Thioredoxin domain-containing protein 17: mutations in a two-helix minibinder

Target, thioredoxin domain-containing protein 17 from Cyclophyllidea (possibly one domain of it): MPAKQIYVRSHKEIEEKLEEIFASNGGQKVILLLEGSTDMTGESWNKACQEVETLLEPLLNSASEKTVFLMAEVGNEEAWRDEANFFKKHAIYKLTAIPTLFSFTGPESVAKRLDGPACLDKDALTEFFK

Starting minibinder: GAAFDRILDRLEARIEREAARNQSGRLPDWERRRVLVILDRIEELVERNPSPDSARLKRRIRAIRRSL

Backbone model:
Amino acid sequence: MPAKQIYVRSHKEIEEKLEEIFASNGGQKVILLLEGSTDMTGESWNKACQEVETLLEPLLNSASEKTVFLMAEVGNEEAWRDEANFFKKHAIYKLTAIPTLFSFTGPESVAKRLDGPACLDKDALTEFFK
Amino acid sequence: GAAFDRILDRLEARIEREAARNQSGRLPDWERRRVLVILDRIEELVERNPSPDSARLKRRIRAIRRSL
């Protein structure tokens, strides 16, 4: 059974989902993707964000049902270029690039992360999902 | 009108491409949920910009939503 896949709309929803998942004590592994927002045609303004979605698909299909995948958007290009962007300033995320992947072991505990170009390295992605 | 149809044409083309790439022939759950949010935003804009095409555009949006 493939990974459970969730789209979250805001940082508050990310926090709510992390709390919910880890409170269940189900032995879940949580992977979060932060990437640029899509426009009304479903296209991302950032090429790497478009590419990572393709690379992730087989990994998500082969991951165990203990894996929960969360996808969240950090904003359009204007919002991302703003140095006050929530995800750039936040103590946990401290984004310097997108896409970025996080592996959580608790609601505020990050075990692994891959930043920007590393997310497009198939070997790094495969290792990240282990 | 024509602007909304062009937006919807491109969205449907992307849905088709992404669905075809997936072994199931359907969008991944996270992407399906994202498309539903996009469709809600498009419908809101159609409602805020009334035209002779409004009813047809809403029917088209509804049909896309049902196909997901």

The structures and the binding effects below are all computed, not measured; they are plausible, but they remain predictions.

1. Does the R33Q mutant bind the target less well than the parent, here the starting design?
Result: No, it is predicted to bind better, and it becomes the new parent. Position 33 is on the binder's helix 2. In the starting design R33 lies against the target's Y7. Q33 instead hydrogen-bonds through its side chain to the target's backbone at Q5 and Y7, on a strand. A polar, uncharged side chain probably suits exposed backbone better than a charged one does here. This is a single mutation, so the gain belongs to it alone.

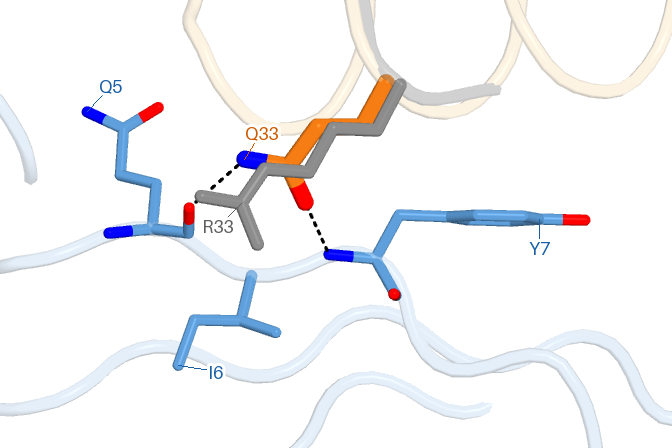
Close-up of R33Q with target residues Q5, I6 and Y7; the old side chain is gray, the new one orange and the target's residues blue. These views use one predicted model apiece and draw its polar contacts as dashes; the text counts only contacts that most of the models share.

2. Good or bad for binding: I7P, L11R and Q33Y together?
Result: Bad, by a large predicted margin; the parent stays. In the parent, I7 and L11 on helix 1 rest against the target's M40 and T41, while Q33 on helix 2 bonds to the backbone of Q5 and Y7. The mutant has no reliable predicted placement on the target, so its new contacts can't be read. Proline fits poorly inside a helix, which may contribute, but three mutations came together and the blame can't be divided.

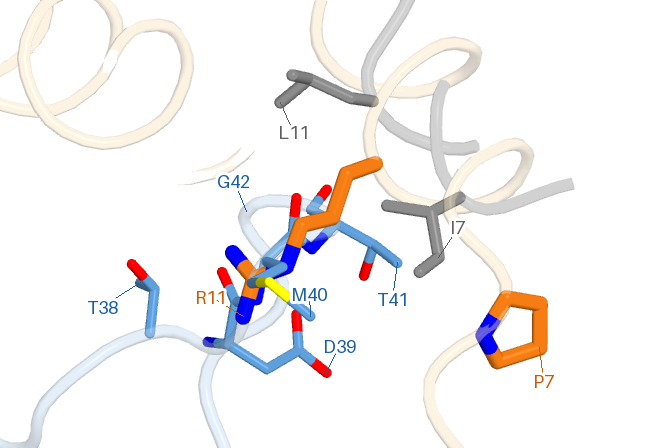
Close-up of L11R and I7P, the mutant laid onto the earlier design's pose, with target residues T38, D39, M40, T41 and G42.

3. How would you describe the impact of R34A, I42V and L45A on binding?
Result: Negative, most likely, and strongly so; the parent is unchanged. All three positions are on helix 2. In the parent, R34 forms salt bridges with the target's E35, E53 and E73 and also touches Y7 and M71, while I42 and L45 cover M40. The model gives no trustworthy pose for the mutant. Alanine has no charge to offer three glutamates, a likely part of the loss, though the two trimmed hydrophobic residues may matter too.

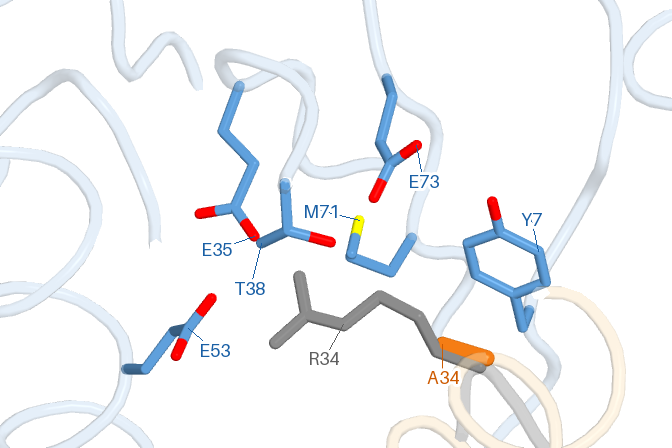
Close-up of R34A with target residues Y7, E35, T38, E53, M71 and E73.

4. Before I put L11E plus R34H on the order sheet, tell me: does it hurt binding to the target?
Result: Yes, predicted binding suffers badly, and the parent is kept. The parent's L11 sits against the target's T41, and its R34 pairs with E35, E53 and E73. In the mutant the binder settles in a different pose, where neither E11 nor H34 keeps a steady contact with the target. Histidine is usually less positively charged than arginine, so it is probably a weaker partner for those acids. The mutant doesn't show which mutation moved the binder.

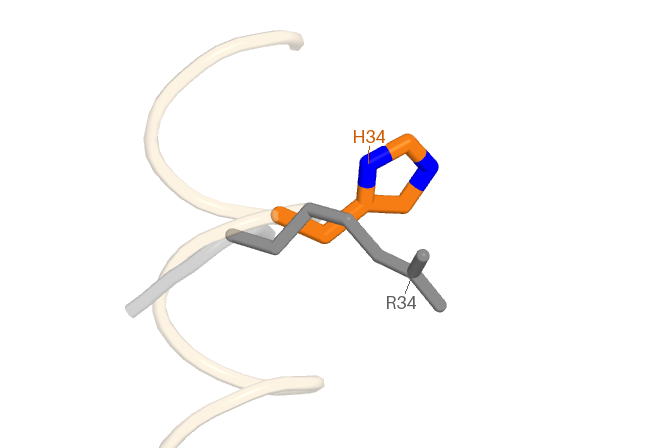
Close-up of R34H, the old binder laid onto the new pose, with no target residue close enough to be drawn.

5. Classify the effect of L11F, N22A and D29N on binding to the target as increased, decreased, or unchanged.
Result: Decreased, by a large predicted margin; the parent stands. F11 still rests on the target's T41, as L11 does. N29, at the start of helix 2, gains a backbone hydrogen bond to Q5, and Q23 gains one to N61. The visible loss is in the loop between the helices: N22 hydrogen-bonds to the target's E57, and A22 has no polar side chain to do so. That loss alone hardly accounts for so large a drop, and the contacts don't explain the rest.

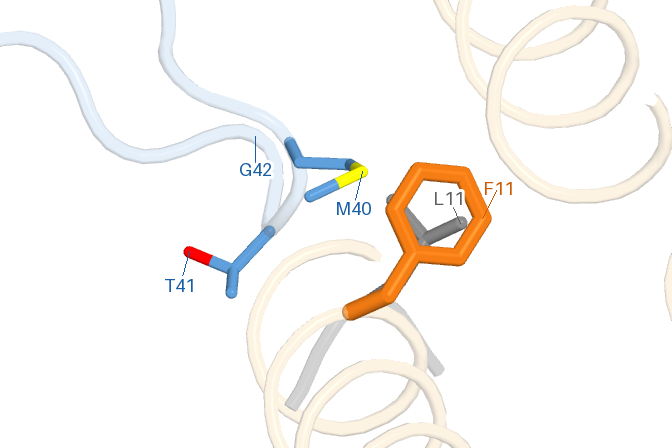
Close-up of L11F with target residues M40, T41 and G42.

6. Does the mutant with L11K, D29S and L45Y bind the target less well than the parent?
Result: Yes, far less well by prediction, so the parent remains. K11 makes only slight contact with the target's T41 and G42, and Y45 loses the hold that L45 has on M40. R14, not itself mutated, gives up its salt bridge with E43 and its contacts with G42. In return, S29 gains a backbone hydrogen bond to Q5 and R21 pairs with E57, though the binder's E18 now lies near E57 as well, like charge beside like. Losing greasy contact around M40 probably costs more than these gains return.

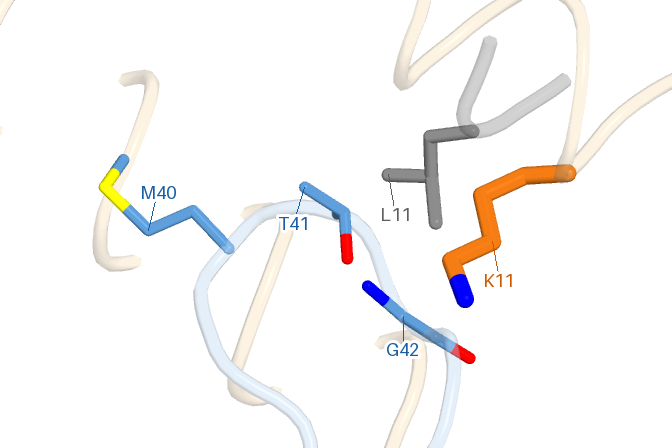
Close-up of L11K with target residues M40, T41 and G42.

7. Good or bad for binding: R17Q, Q33K and R41Q?
Result: Bad, and heavily so in the prediction; the parent is retained. K33 still touches the target's Y7 but loses the side-chain hydrogen bonds that Q33 makes to the backbone of Q5 and Y7. Q41 loses R41's contact with M40, and Q17 loses R17's light contact with E43. R10 picks up a salt bridge with E43. The lost bonds at position 33 are a plausible part of the cost, but the three mutations can't be separated.

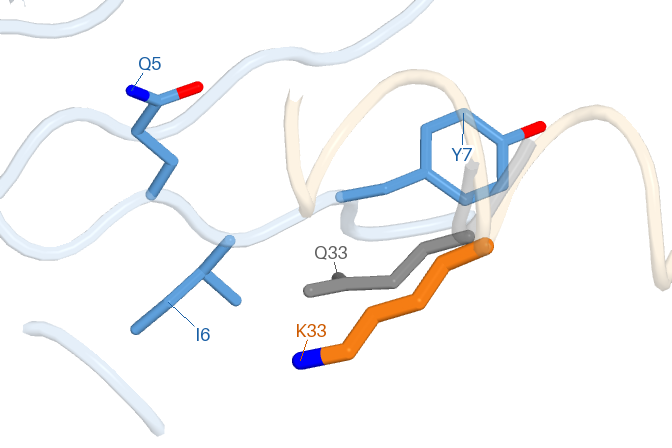
Close-up of Q33K with target residues Q5, I6 and Y7.

8. How would you describe the impact of D29A and R34M on binding?
Result: Negative, most likely, a plain loss rather than a collapse; the parent stays. A29 touches the target's Q5 as lightly as D29 does. M34 keeps hold of Y7 and reaches T38, but the salt bridges with E35, E53 and E73 are gone. Methionine is long and greasy but uncharged, so it probably replaces only part of what arginine does here. Helix 2's E31 also moves out of range of E53, a relief of like charges that doesn't rescue the mutant.

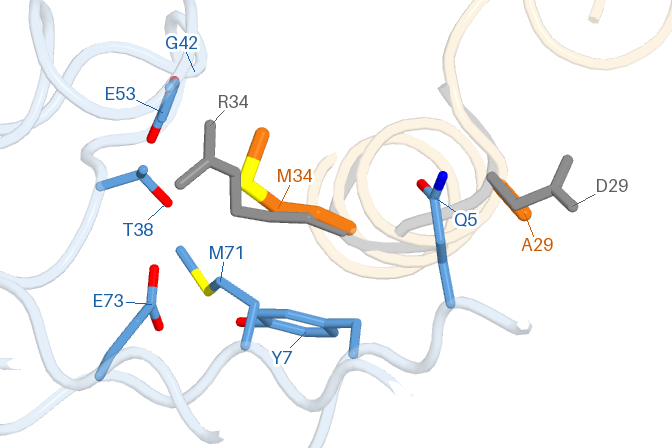
Close-up of R34M and D29A with target residues Q5, Y7, T38, G42, E53, M71 and E73.

9. Before I put W30E plus Q33I on the order sheet, tell me: does it hurt binding to the target?
Result: Yes, binding is predicted to suffer severely, and the parent is kept. The parent's W30, on helix 2, covers the target's Q5, E53, F69 and M71. In the mutant the pose changes and neither E30 nor I33 holds a steady contact. A negative side chain is likely a poor fit for a spot lined by F69 and M71 and bordered by the acidic E53. Q33I also removes the bonds to the strand backbone, so the fault may be shared.

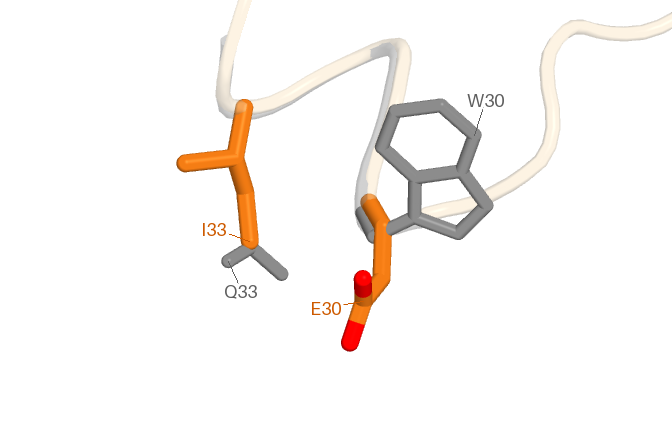
Close-up of W30E and Q33I, the old binder laid onto the new pose, with no target residue close enough to be drawn.

10. Classify the effect of I7V, N22R and R41W on binding to the target as increased, decreased, or unchanged.
Result: Unchanged, or close to it, in the prediction; the mutant isn't carried forward. V7 still covers the target's M40, as I7 does, and W41 meets M40 just as R41 does. In the loop, R22 exchanges N22's hydrogen bond with E57 for a salt bridge. Each new side chain finds much the same partner as the old one, which probably explains the even result.

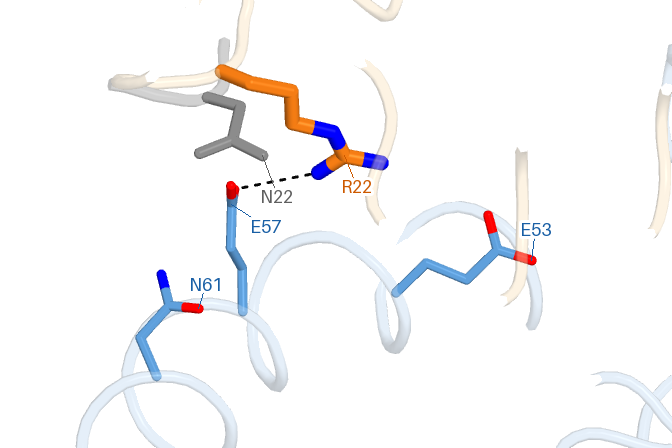
Close-up of N22R with target residues E53, E57 and N61.

11. Does the mutant with L11F, R17A and W30M bind the target less well than the parent?
Result: Yes, far less well by prediction; the parent stands. The mutant has no dependable pose, so only the parent's contacts can be discussed: L11 against the target's T41, R17 lightly near E43, and W30 over Q5, E53, F69 and M71. Methionine is greasy but lacks tryptophan's broad aromatic ring, which may leave F69 and M71 less well covered. That is only an inference, with two other mutations present.

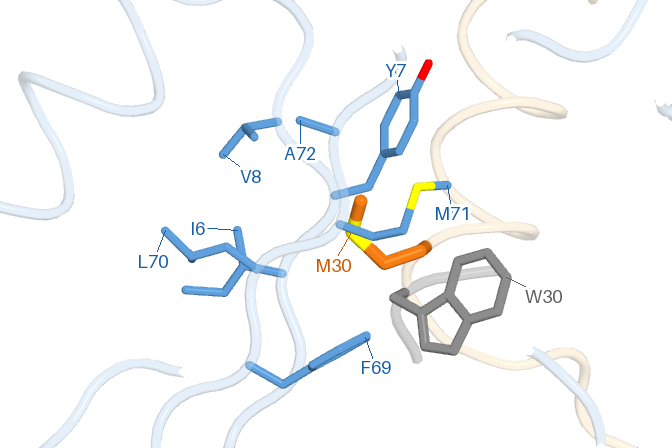
Close-up of W30M, the mutant laid onto the earlier design's pose, with target residues I6, Y7, V8, F69, L70, M71 and A72.

12. Good or bad for binding: L11W, W30V and R34S?
Result: Bad, with a large predicted loss, and the parent is unchanged. Again no pose can be trusted. The mutations replace the aromatic W30 with a small valine and the charged R34 with a short, neutral serine, while L11 becomes much bulkier. Losing the positive charge that faces E35, E53 and E73 is a likely contributor, but the mutant can't rank the three changes.

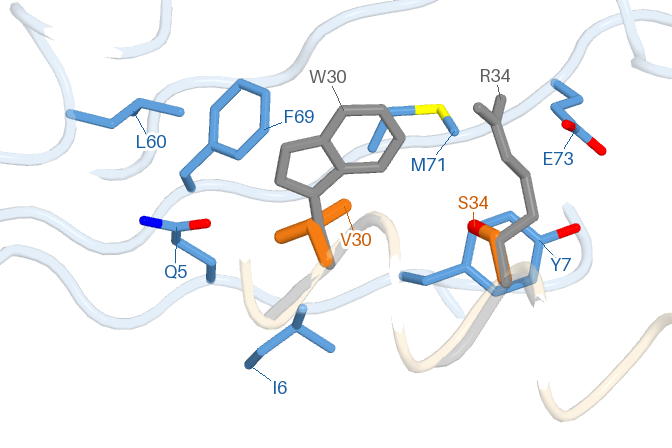
Close-up of R34S and W30V, the mutant laid onto the earlier design's pose, with target residues Q5, I6, Y7, L60, F69, M71 and E73.

13. How would you describe the impact of R10Y and P28M on binding?
Result: Positive, most likely, and this mutant becomes the new parent. Y10, on helix 1, touches the target's M40 as well as the T41 that R10 already met. M28, in the loop before helix 2, lies against E57, where P28 only grazed Q5. The pose shifts, and the neighbors trade contacts: R14 loses E43 and the G42 backbone but bonds to T38, R17 bonds to the backbone of T41, and L11 leaves T41. The larger contact surface of the two new side chains may help; their separate shares are unknown.

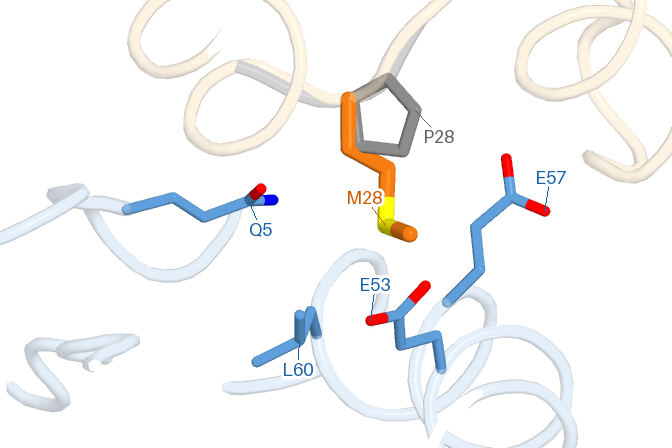
Close-up of P28M with target residues Q5, E53, E57 and L60.

14. Before I put Y10K, W30F and E31Q on the order sheet, tell me: does it hurt binding to the target?
Result: No, it actually helps, according to the prediction, and the mutant becomes the parent. On helix 2, Q31 hydrogen-bonds to the target's E53, where E31 had set one negative charge near another. F30 stays over Q5, E53, F69 and M71, and gains a backbone hydrogen bond to Q5. K10 keeps T41 but gives up M40. L11 returns to T41 and R14 to the backbone of G42, while R14 and R17 lose the bonds gained in the last round. Easing the repulsion at E53 is a likely benefit, though not one tested alone.

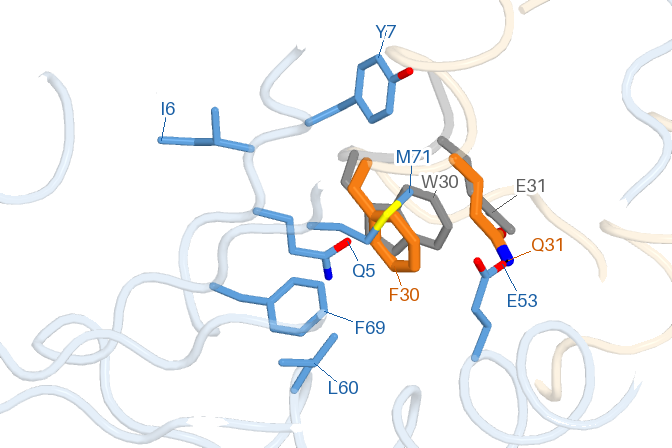
Close-up of W30F and E31Q with target residues Q5, I6, Y7, E53, L60, F69 and M71.

15. Classify the effect of Q23G on binding to the target as increased, decreased, or unchanged.
Result: Unchanged, or nearly so, by prediction; the parent is kept. In the loop, residue 23 hydrogen-bonds to the target's E57 through its own backbone, and G23 does the same. The glutamine side chain makes no listed contact with the target, so removing it probably costs little. This is a single mutation, so the reading is clean.

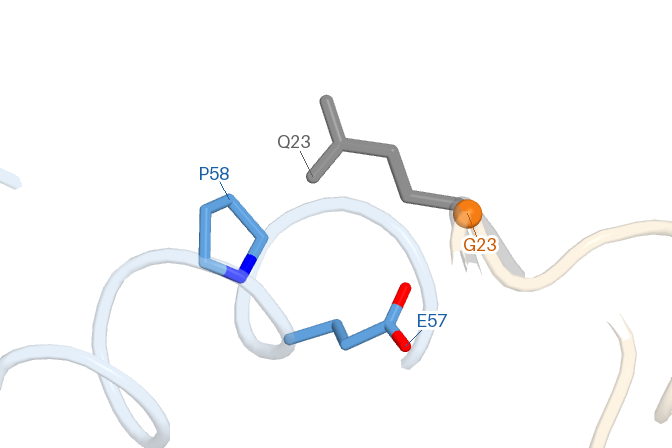
Close-up of Q23G with target residues E57 and P58.

16. Does the mutant with R21V, F30I and Q33I bind the target less well than the parent?
Result: Yes, less well by prediction, a plain loss; the parent stays. I30 keeps the backbone bond to the target's Q5 and touches I6, Y7 and M71, but loses F69 and E53. I33 still meets Y7 but can't make Q33's side-chain bonds to the backbone of Q5 and Y7. V21 exchanges R21's hydrogen bond with Q50 for contact with T54. Greasy side chains can't replace those polar bonds, a likely part of the loss.

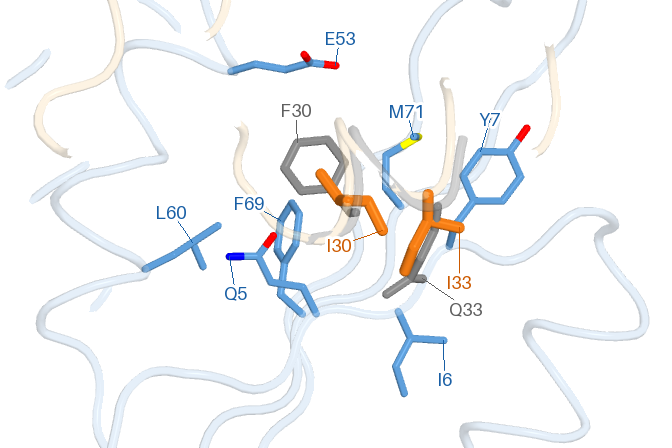
Close-up of F30I and Q33I with target residues Q5, I6, Y7, E53, L60, F69 and M71.

17. Good or bad for binding: D29N, F30L and R34N?
Result: Bad, by a large predicted margin, and the parent is retained. L30 still covers the target's Q5, F69 and M71 and adds Y7, so its contacts look largely intact. N29 loses the backbone hydrogen bond to Q5. N34 bonds to T38 and E73 but loses the salt bridges with E35 and E53, along with M71. Asparagine is shorter than arginine and uncharged, so the change at 34 is a likely contributor, though not a proven one.

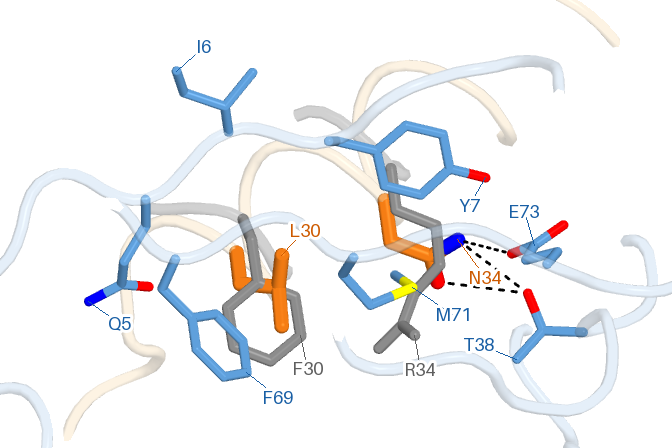
Close-up of F30L and R34N with target residues Q5, I6, Y7, T38, F69, M71 and E73.

The best design is therefore the mutant from trial 14. It carries R10K, P28M, W30F, E31Q and R33Q relative to the start, and is predicted to bind far better.

Final design: GAAFDRILDKLEARIEREAARNQSGRLMDFQRQRVLVILDRIEELVERNPSPDSARLKRRIRAIRRSL

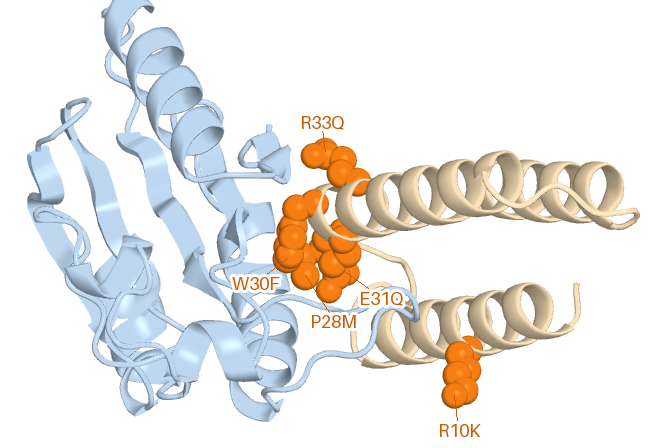
The whole final complex, target pale blue and binder pale orange, with the side chains that differ from the start shown as orange spheres.

What this target wants from a binder

The predictions favor a helix 2 that matches the target's mix of acids, greasy patches and exposed strand backbone. Position 34 wants arginine, facing E35 and E53 and touching Y7 and M71: every mutant that replaced it, with alanine, histidine, methionine, serine or asparagine, fared worse, though always alongside other mutations. Position 30 favors an aromatic ring over F69 and M71. Tryptophan and phenylalanine both appear in good designs, while glutamate, methionine, valine, isoleucine and leucine appear only in losing combinations. Position 33 favors glutamine, which bonds to the backbone of Q5 and Y7. Its gain over arginine was seen alone; the failures of tyrosine, lysine and isoleucine were not. At 31, a neutral glutamine beside E53 looks preferable to glutamate.

Helix 1 and the end of helix 2 cover M40 and T41. Leucine is the safest choice at 11, since every mutant that changed it lost, and at 45, where alanine and tyrosine appeared only in losing sets. Position 7 accepts valine in place of isoleucine, and position 10 has taken arginine, tyrosine and lysine in successive parents. In the loop, methionine at 28 came with a gain, arginine at 22 looks tolerable near E57, and the side chain at 23 seems dispensable.

What to avoid, then, is losing the positive charge at 34, putting a negative charge near E53, giving up the ring at 30, or swapping the glutamine at 33 for a greasy residue. Keeping a contact is no guarantee either: phenylalanine at 11 still touched T41 in a mutant that fared far worse.